Edits to a nanobody against a bacterial zinc-binding protein

The target was a zinc-binding protein from bacteria.

Target sequence: MKPLIYSCSGCSSAAQMANYIAIQIDRKEIADMSCIAGVGGNVKKLVNTAKAGRKIIVIDGCPLACSKACLAHHSIEPDLHFELTVYGVKKQNHVDYNKEQADDLLQIIIEKMEAHNLSPLLNNTEKYETGY

Starting nanobody, numbered sequentially along the chain: DVQLVESGGGLVQPGGSLRLSCVASGFTFRLYIMGWVRQAPGKGLEWVSYITPFGSTNYADSVEGRFAISRDNAKNTLYLQMNRLKPEDTAVYYCAKEYDPYFNIHNFDKLIAGQGTQVTVSS

The two are predicted to dock like this:
């Protein structure tokens, strides 16, 4: 079963980068993105999803680690947690994140998920099918 | 198994320089934050520096401007260039790999796998 992924959804460039990365991982079918706002707001269905025993990846945009804190309120610890400023991402208000930095970090996160057995095996033919 | 093998320590005079090395195996080195911690005689572990997979660096205030961390991902090797060494830099220096599920500089005992290398700064 695919892991769940949650991202920070704040207003800063780093928070928006965290959200972008989580979306890309979901679109690549490596994880299912779920709603951190629902967990933080104690929405029963979304809290139950987080508690159902799936592996959990969390990406936060700053040291406040709001997405991790939302899960911790329900006694849930992520299987992997990435806090982007540790990786040299600048937290800036009112500006967009650097797309190239985001894509580089996306690749590292996917590879870490694979190294920790938190990524479903890809179909071996995908490499040859990308030439459309 | 994670293995971290430190080397390059020794006895130097104040103001001297040393370059420490750490050879890593048992994990995909290029994916992880790597760092140095140290333990002075009779004291606990102190964070020194870390470097990200992308080469961004961070230093404890006590060493900033004097120490330079670097990595060679092709050789699975972490380095610490230590310049203008002081007697208070005397310690066993350990190579550290980031702790899963997250990096935390305050939990260094879970990041260490090697025996360390002794640095002694003395007249």

Every structure and outcome described here was computed, and none was confirmed by experiment.

1. Variant T52F with S56L was predicted to bind far more weakly than the starting design, which served as the first reference. Binder T52 had rested against target Y87, while S56 only grazed target Y87 and G88. The variant could not be placed reliably on the target. Crowding near Y87 was a plausible cause, though this trial did not separate the edits.

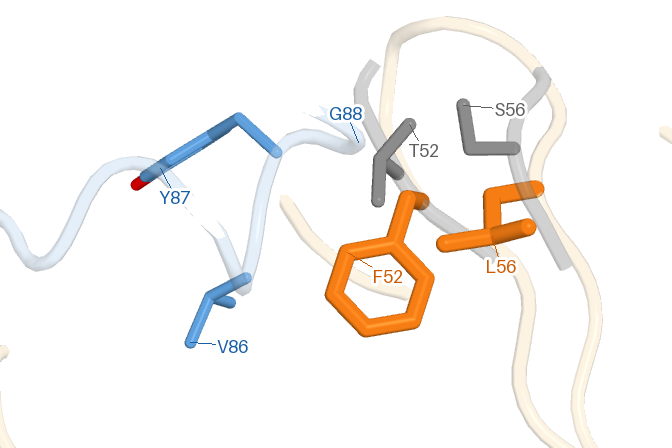
T52F and S56L beside target V86, Y87 and G88, with old side chains gray, new ones orange and target residues blue. Each close-up shows one of several predicted models, with close polar atoms joined by dashes; the text goes by what most predictions agree on, which may be fewer bonds.

2. With Y50H and F54Y introduced, predicted affinity fell steeply. Binder Y50 had lightly brushed target V86, and F54 had lain against D104, L105 and I108 on a target helix. No dependable bound structure emerged. A hydroxyl may have been costly to bury beside leucine and isoleucine, but the histidine could also have been responsible.

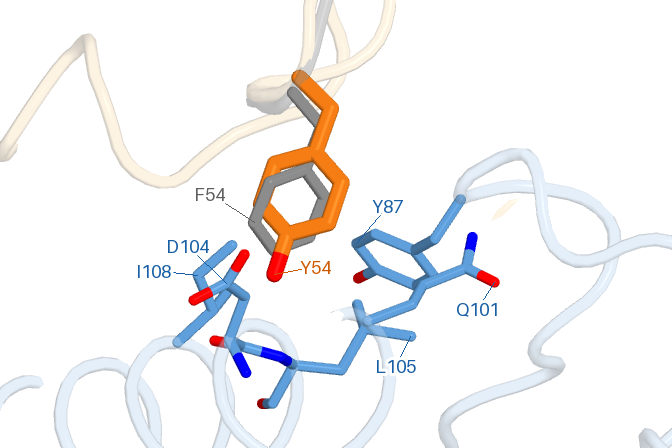
F54Y among target Y87, Q101, D104, L105 and I108.

3. T52S likely favored complex formation, and this variant became the reference. Serine lay against target Y87 just as threonine had, so the contacts did not explain the gain. The edit kept the hydroxyl and removed a methyl group, which may have eased a tight fit.

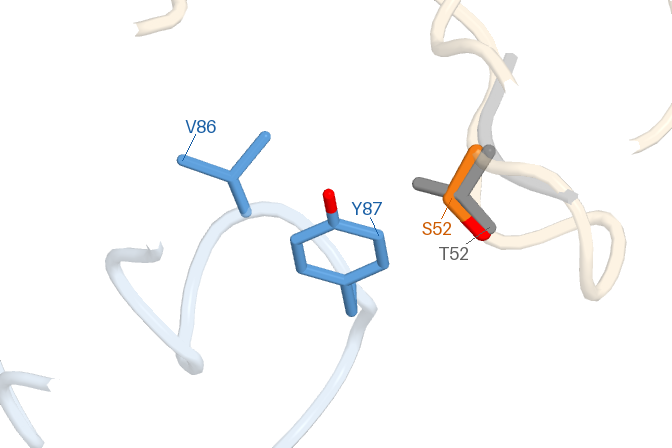
T52S next to target V86 and Y87.

4. For Y102R, the predicted binding verdict was neutral, and the edit was not kept. The tyrosine had leaned on target H81, whereas arginine only skimmed target P63 and E83. Binder P101 also lost its backbone hydrogen bond to target H81. The tyrosine ring therefore seemed dispensable.

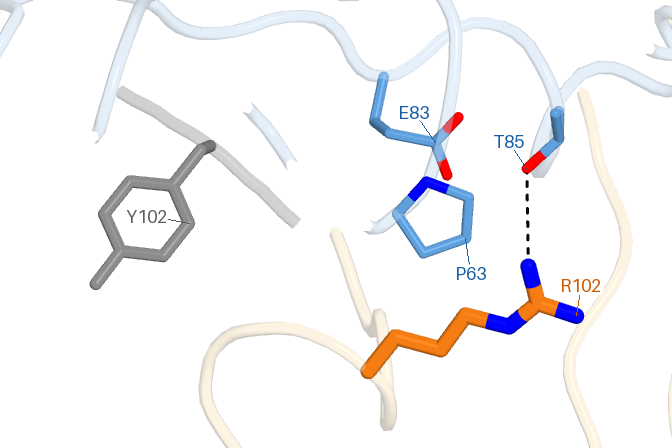
Y102R near target P63, E83 and T85, with the old binder laid onto the new pose.

5. Variant P53M with P101Y was modelled as strongly affinity-lowering. Binder P53 had contacted target Y87, while P101 had sat against target D79 and L80 and hydrogen-bonded to the backbone of target H81. The variant's placement was too uncertain to assign contacts. Replacing both prolines with larger residues could have disturbed loop shape as well as fit.

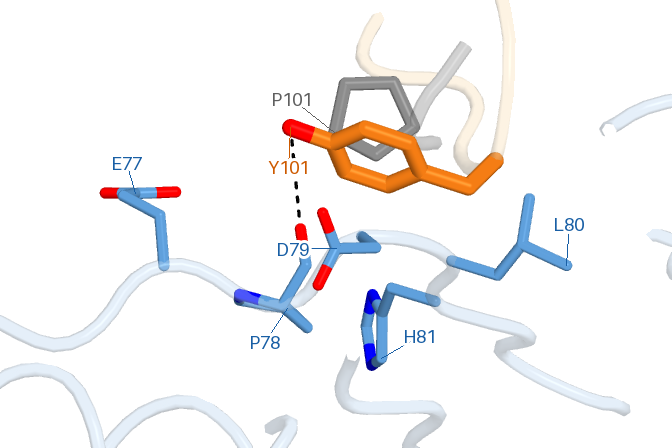
P101Y alongside target E77, P78, D79, L80 and H81.

6. With L31I and P101G introduced, predicted affinity rose sharply, and both joined T52S in the reference. Binder L31 had contacted target E111; isoleucine also reached target I108 and K112, and its backbone hydrogen-bonded to K112. G101 exchanged proline's contacts for a hydrogen bond from its backbone to target Y87, while binder D100 took over the backbone pairing with target H81. Binder Y99 gained packing and a hydrogen bond at target H116, although D100, Y102 and F103 lost their packing against target H116, H81 and V86, respectively. A better fit on the helix, a more flexible loop, or both could have produced the gain.

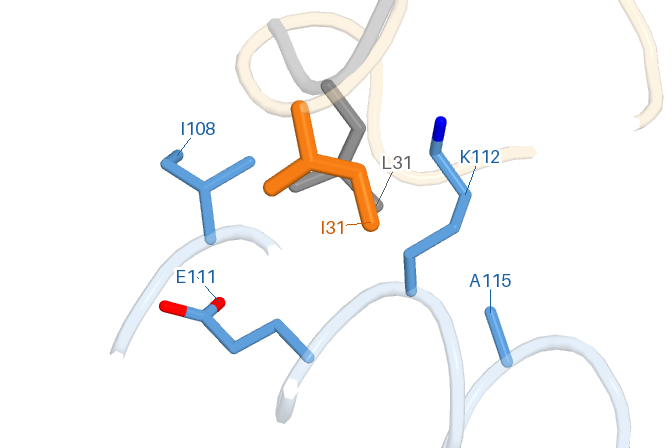
L31I with target I108, E111, K112 and A115.

7. S52A with F54L likely left complex formation about unchanged, so the reference stood. Alanine still met target Y87, suggesting that the serine hydroxyl was not essential. Leucine kept only L105 of the phenylalanine's target partners, Y87, D104, L105 and I108. Binder P53 newly reached target I108, perhaps compensating.

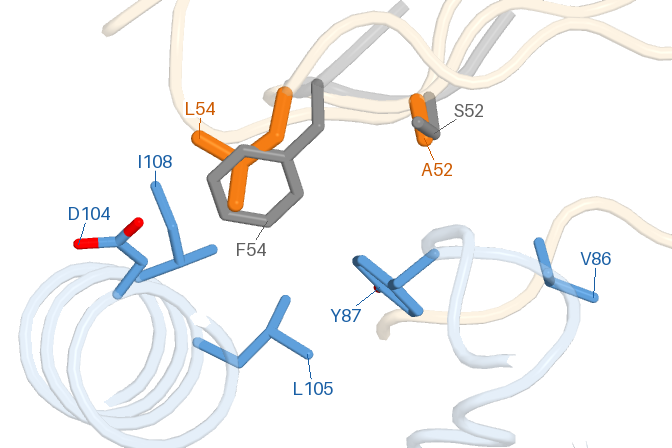
F54L and S52A with target V86, Y87, D104, L105 and I108.

8. For D100T with Y102N, the predicted binding verdict was favorable, and both were carried into the reference. T100 kept the backbone bond to target H81, without aspartate's contact with target L80. Where Y102 had hardly reached H81, N102 paired with it backbone to backbone and also hydrogen-bonded to its side chain and to the backbones of target H81 and E83. Binder K110 gained a salt bridge to target E77, while Y99 let go of target H116. A short amide plausibly suited the exposed polar groups of this target strand, although neither edit was tested alone.

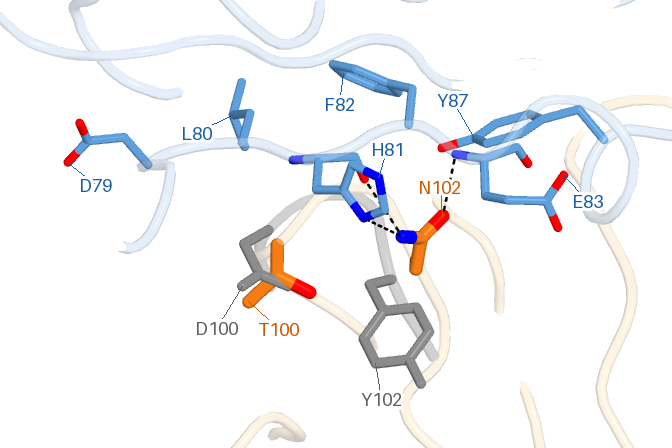
Y102N and D100T along target D79, L80, H81, F82 and E83, with Y87 also drawn.

9. Variant I33F with S52Q was predicted to lower affinity greatly. Binder I33 had nestled against target V86 and Y87, and S52 against the same tyrosine. With both enlarged, no credible complex was found. As in trial 1, added bulk may have overfilled the space around Y87.

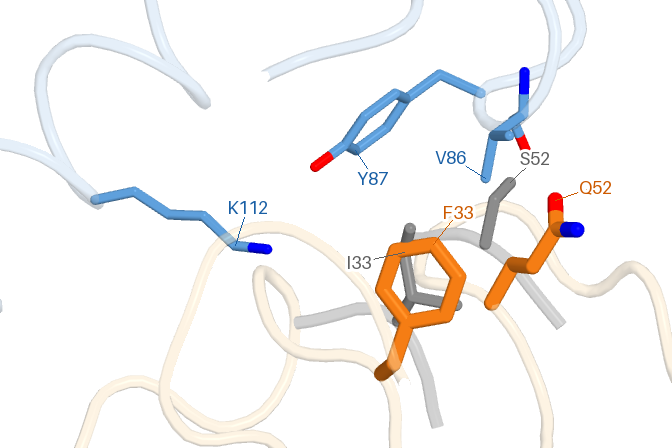
I33F and S52Q near target V86, Y87 and K112.

10. With P53G and F54M introduced, computed affinity dropped far below that of the reference. Glycine lost proline's contact with target Y87 and found no steady replacement. Methionine retained target L105 but not D104 or I108. Binder I31 also lost target I108, though S56 settled against target Y87. Since leucine at 54 had been tolerated with similarly reduced contacts, suspicion fell partly on the missing proline.

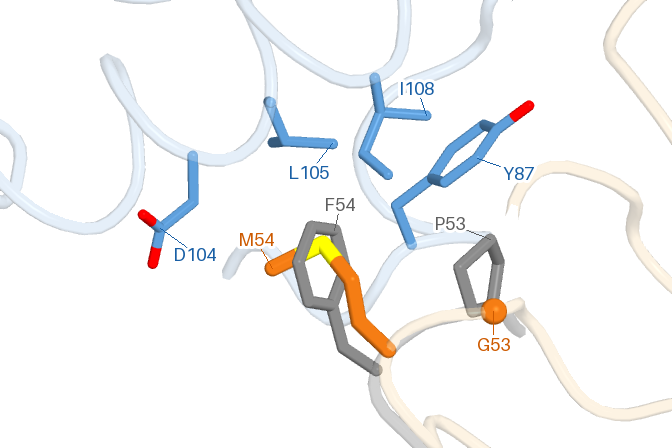
F54M and P53G with target Y87, D104, L105 and I108.

11. F54T with E98R likely disfavored complex formation by a wide margin. Threonine traded the ring's packing against target D104, L105 and I108 for a hydrogen bond to the backbone of target Y87. Binder E98 had formed a salt bridge with target K112; arginine, carrying the same charge as that lysine, found no lasting partner. The binder shifted, I31 lost target I108 and its bond to K112, and Y50 left target V86. Either lost nonpolar surface or reversed charge could have driven the decline.

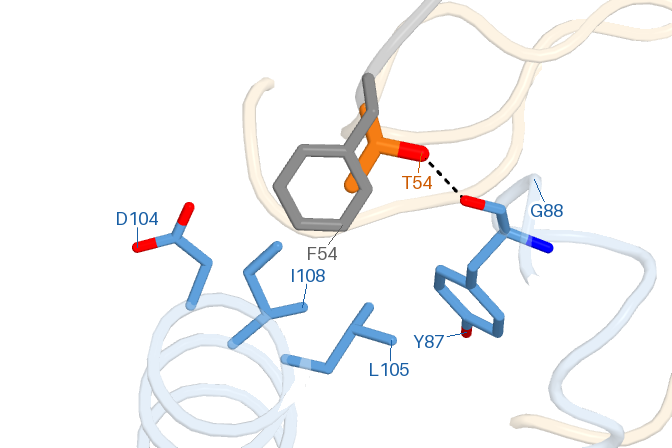
F54T near target Y87, G88, D104, L105 and I108.

12. For S52F alone, the predicted binding verdict was strongly unfavorable. Serine had fitted against target Y87, but phenylalanine gave no trustworthy bound arrangement. This isolated edit supported a size limit at binder position 52: serine, alanine and threonine were accommodated, whereas every variant with phenylalanine or glutamine fared badly.

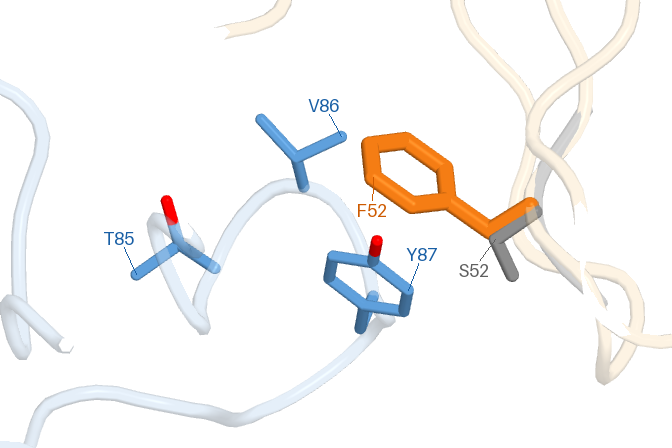
S52F beside target T85, V86 and Y87, with the variant laid onto the earlier design's pose.

13. Variant R30K with N102L was modelled as binding much more weakly. Binder R30 had made a salt bridge to target E111, but the shorter lysine only grazed that residue and target I108. L102 rested on target H81 and E83 without any of the asparagine's hydrogen bonds. Binder K110 lost its bridge to target E77, while Y99 gained contact with target Y132. The new packing apparently could not repay the polar losses at the two sites.

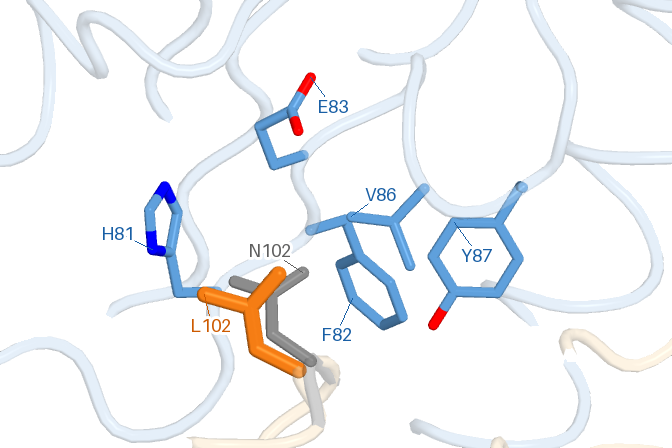
N102L with target H81, F82, E83, V86 and Y87.

14. With Y32P introduced, expected affinity fell heavily. Binder Y32 had lain along target K112 and hydrogen-bonded to target H116; proline kept only a faint touch on K112. The binder moved, I31 lost target I108 and its bond to K112, and N102 lost a bond to the target H81 backbone. Removing the tyrosine and constraining the backbone may both have contributed.

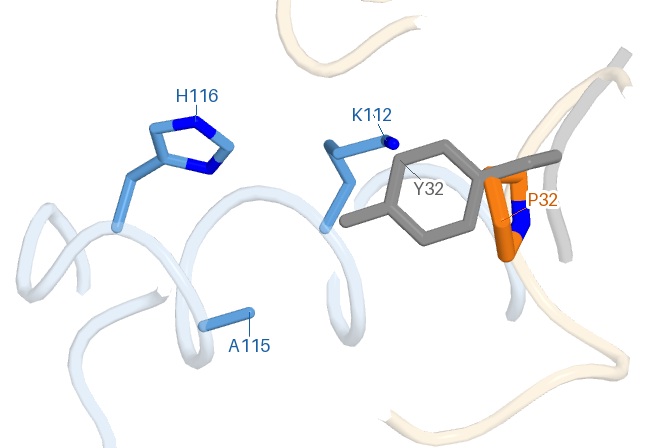
Y32P beside target K112, A115 and H116.

15. G101Y likely disfavored complex formation severely. Glycine's backbone bond to target Y87 gave way to packing against target K68, P78 and H81 and a hydrogen bond to target E77. Binder N102 gained contact with target F82 and E83 but lost hydrogen bonds to target H81, and I31 lost its bond to target K112. The large ring seemed to win its contacts at the expense of more useful ones.

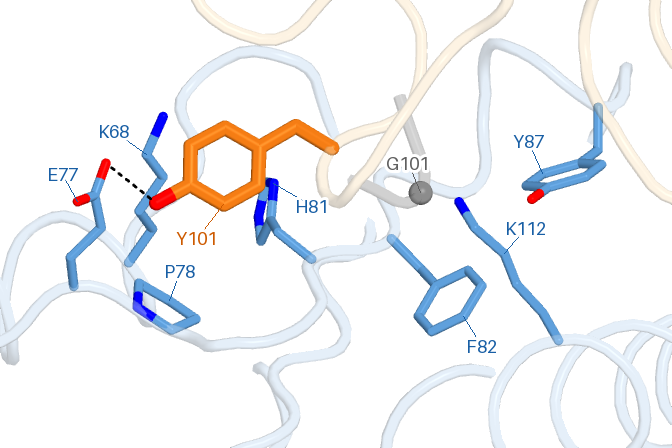
G101Y among target K68, E77, P78, H81, F82, Y87 and K112.

16. For I33L with P53F, the predicted binding verdict was highly unfavorable. Leucine preserved the contacts with target V86 and Y87, and phenylalanine extended from target Y87 to L105 and I108. Only the salt bridge from binder K110 to target E77 disappeared, so the contacts did not readily explain so large a decline.

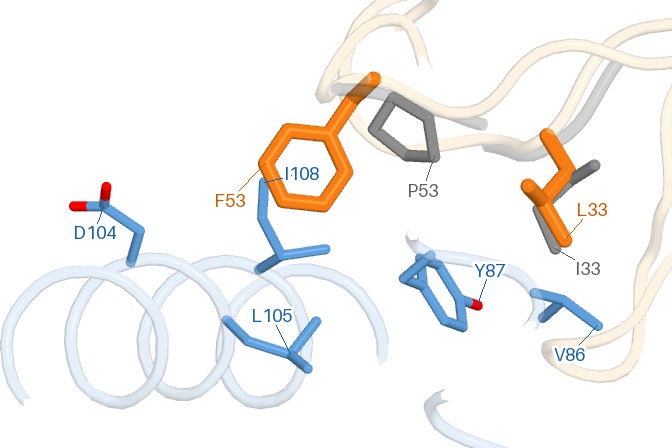
I33L and P53F with target V86, Y87, D104, L105 and I108.

The best design overall came from trial 8. It carried L31I, T52S, D100T, P101G and Y102N, had a confidently modelled interface, and was predicted to bind far better than the starting nanobody.

Final sequence: DVQLVESGGGLVQPGGSLRLSCVASGFTFRIYIMGWVRQAPGKGLEWVSYISPFGSTNYADSVEGRFAISRDNAKNTLYLQMNRLKPEDTAVYYCAKEYTGNFNIHNFDKLIAGQGTQVTVSS

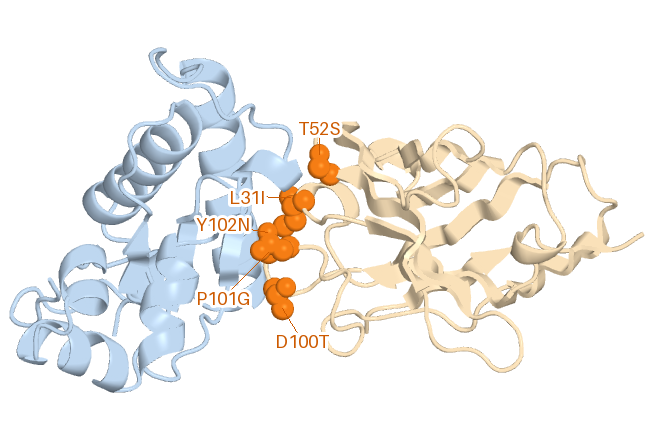
The whole final complex, with the target pale blue, the binder pale orange and side chains that differ from the start as orange spheres.

Along the target helix from D104 to H116, the predictions favored nonpolar packing flanked by polar partners. Binder I31 and F54 supplied the packing, Y32 hydrogen-bonded to target H116, and R30 and E98 matched the charges of target E111 and K112. Around target V86 and Y87, they favored keeping binder I33, Y50 and P53, with a small residue at 52. Leucine at 54 was tolerated alongside alanine at 52.

At the target strand around H81, the favored design used binder T100 for backbone pairing, a flexible G101 and a hydrogen-bonding amide at 102, with K110 reaching target E77 nearby. The predictions argued most directly against bulky rings at binder positions 52 and 101 and proline at 32. Paired edits also cautioned against replacing P53, reversing the charge at 98, or giving up the polar contacts of R30 and N102.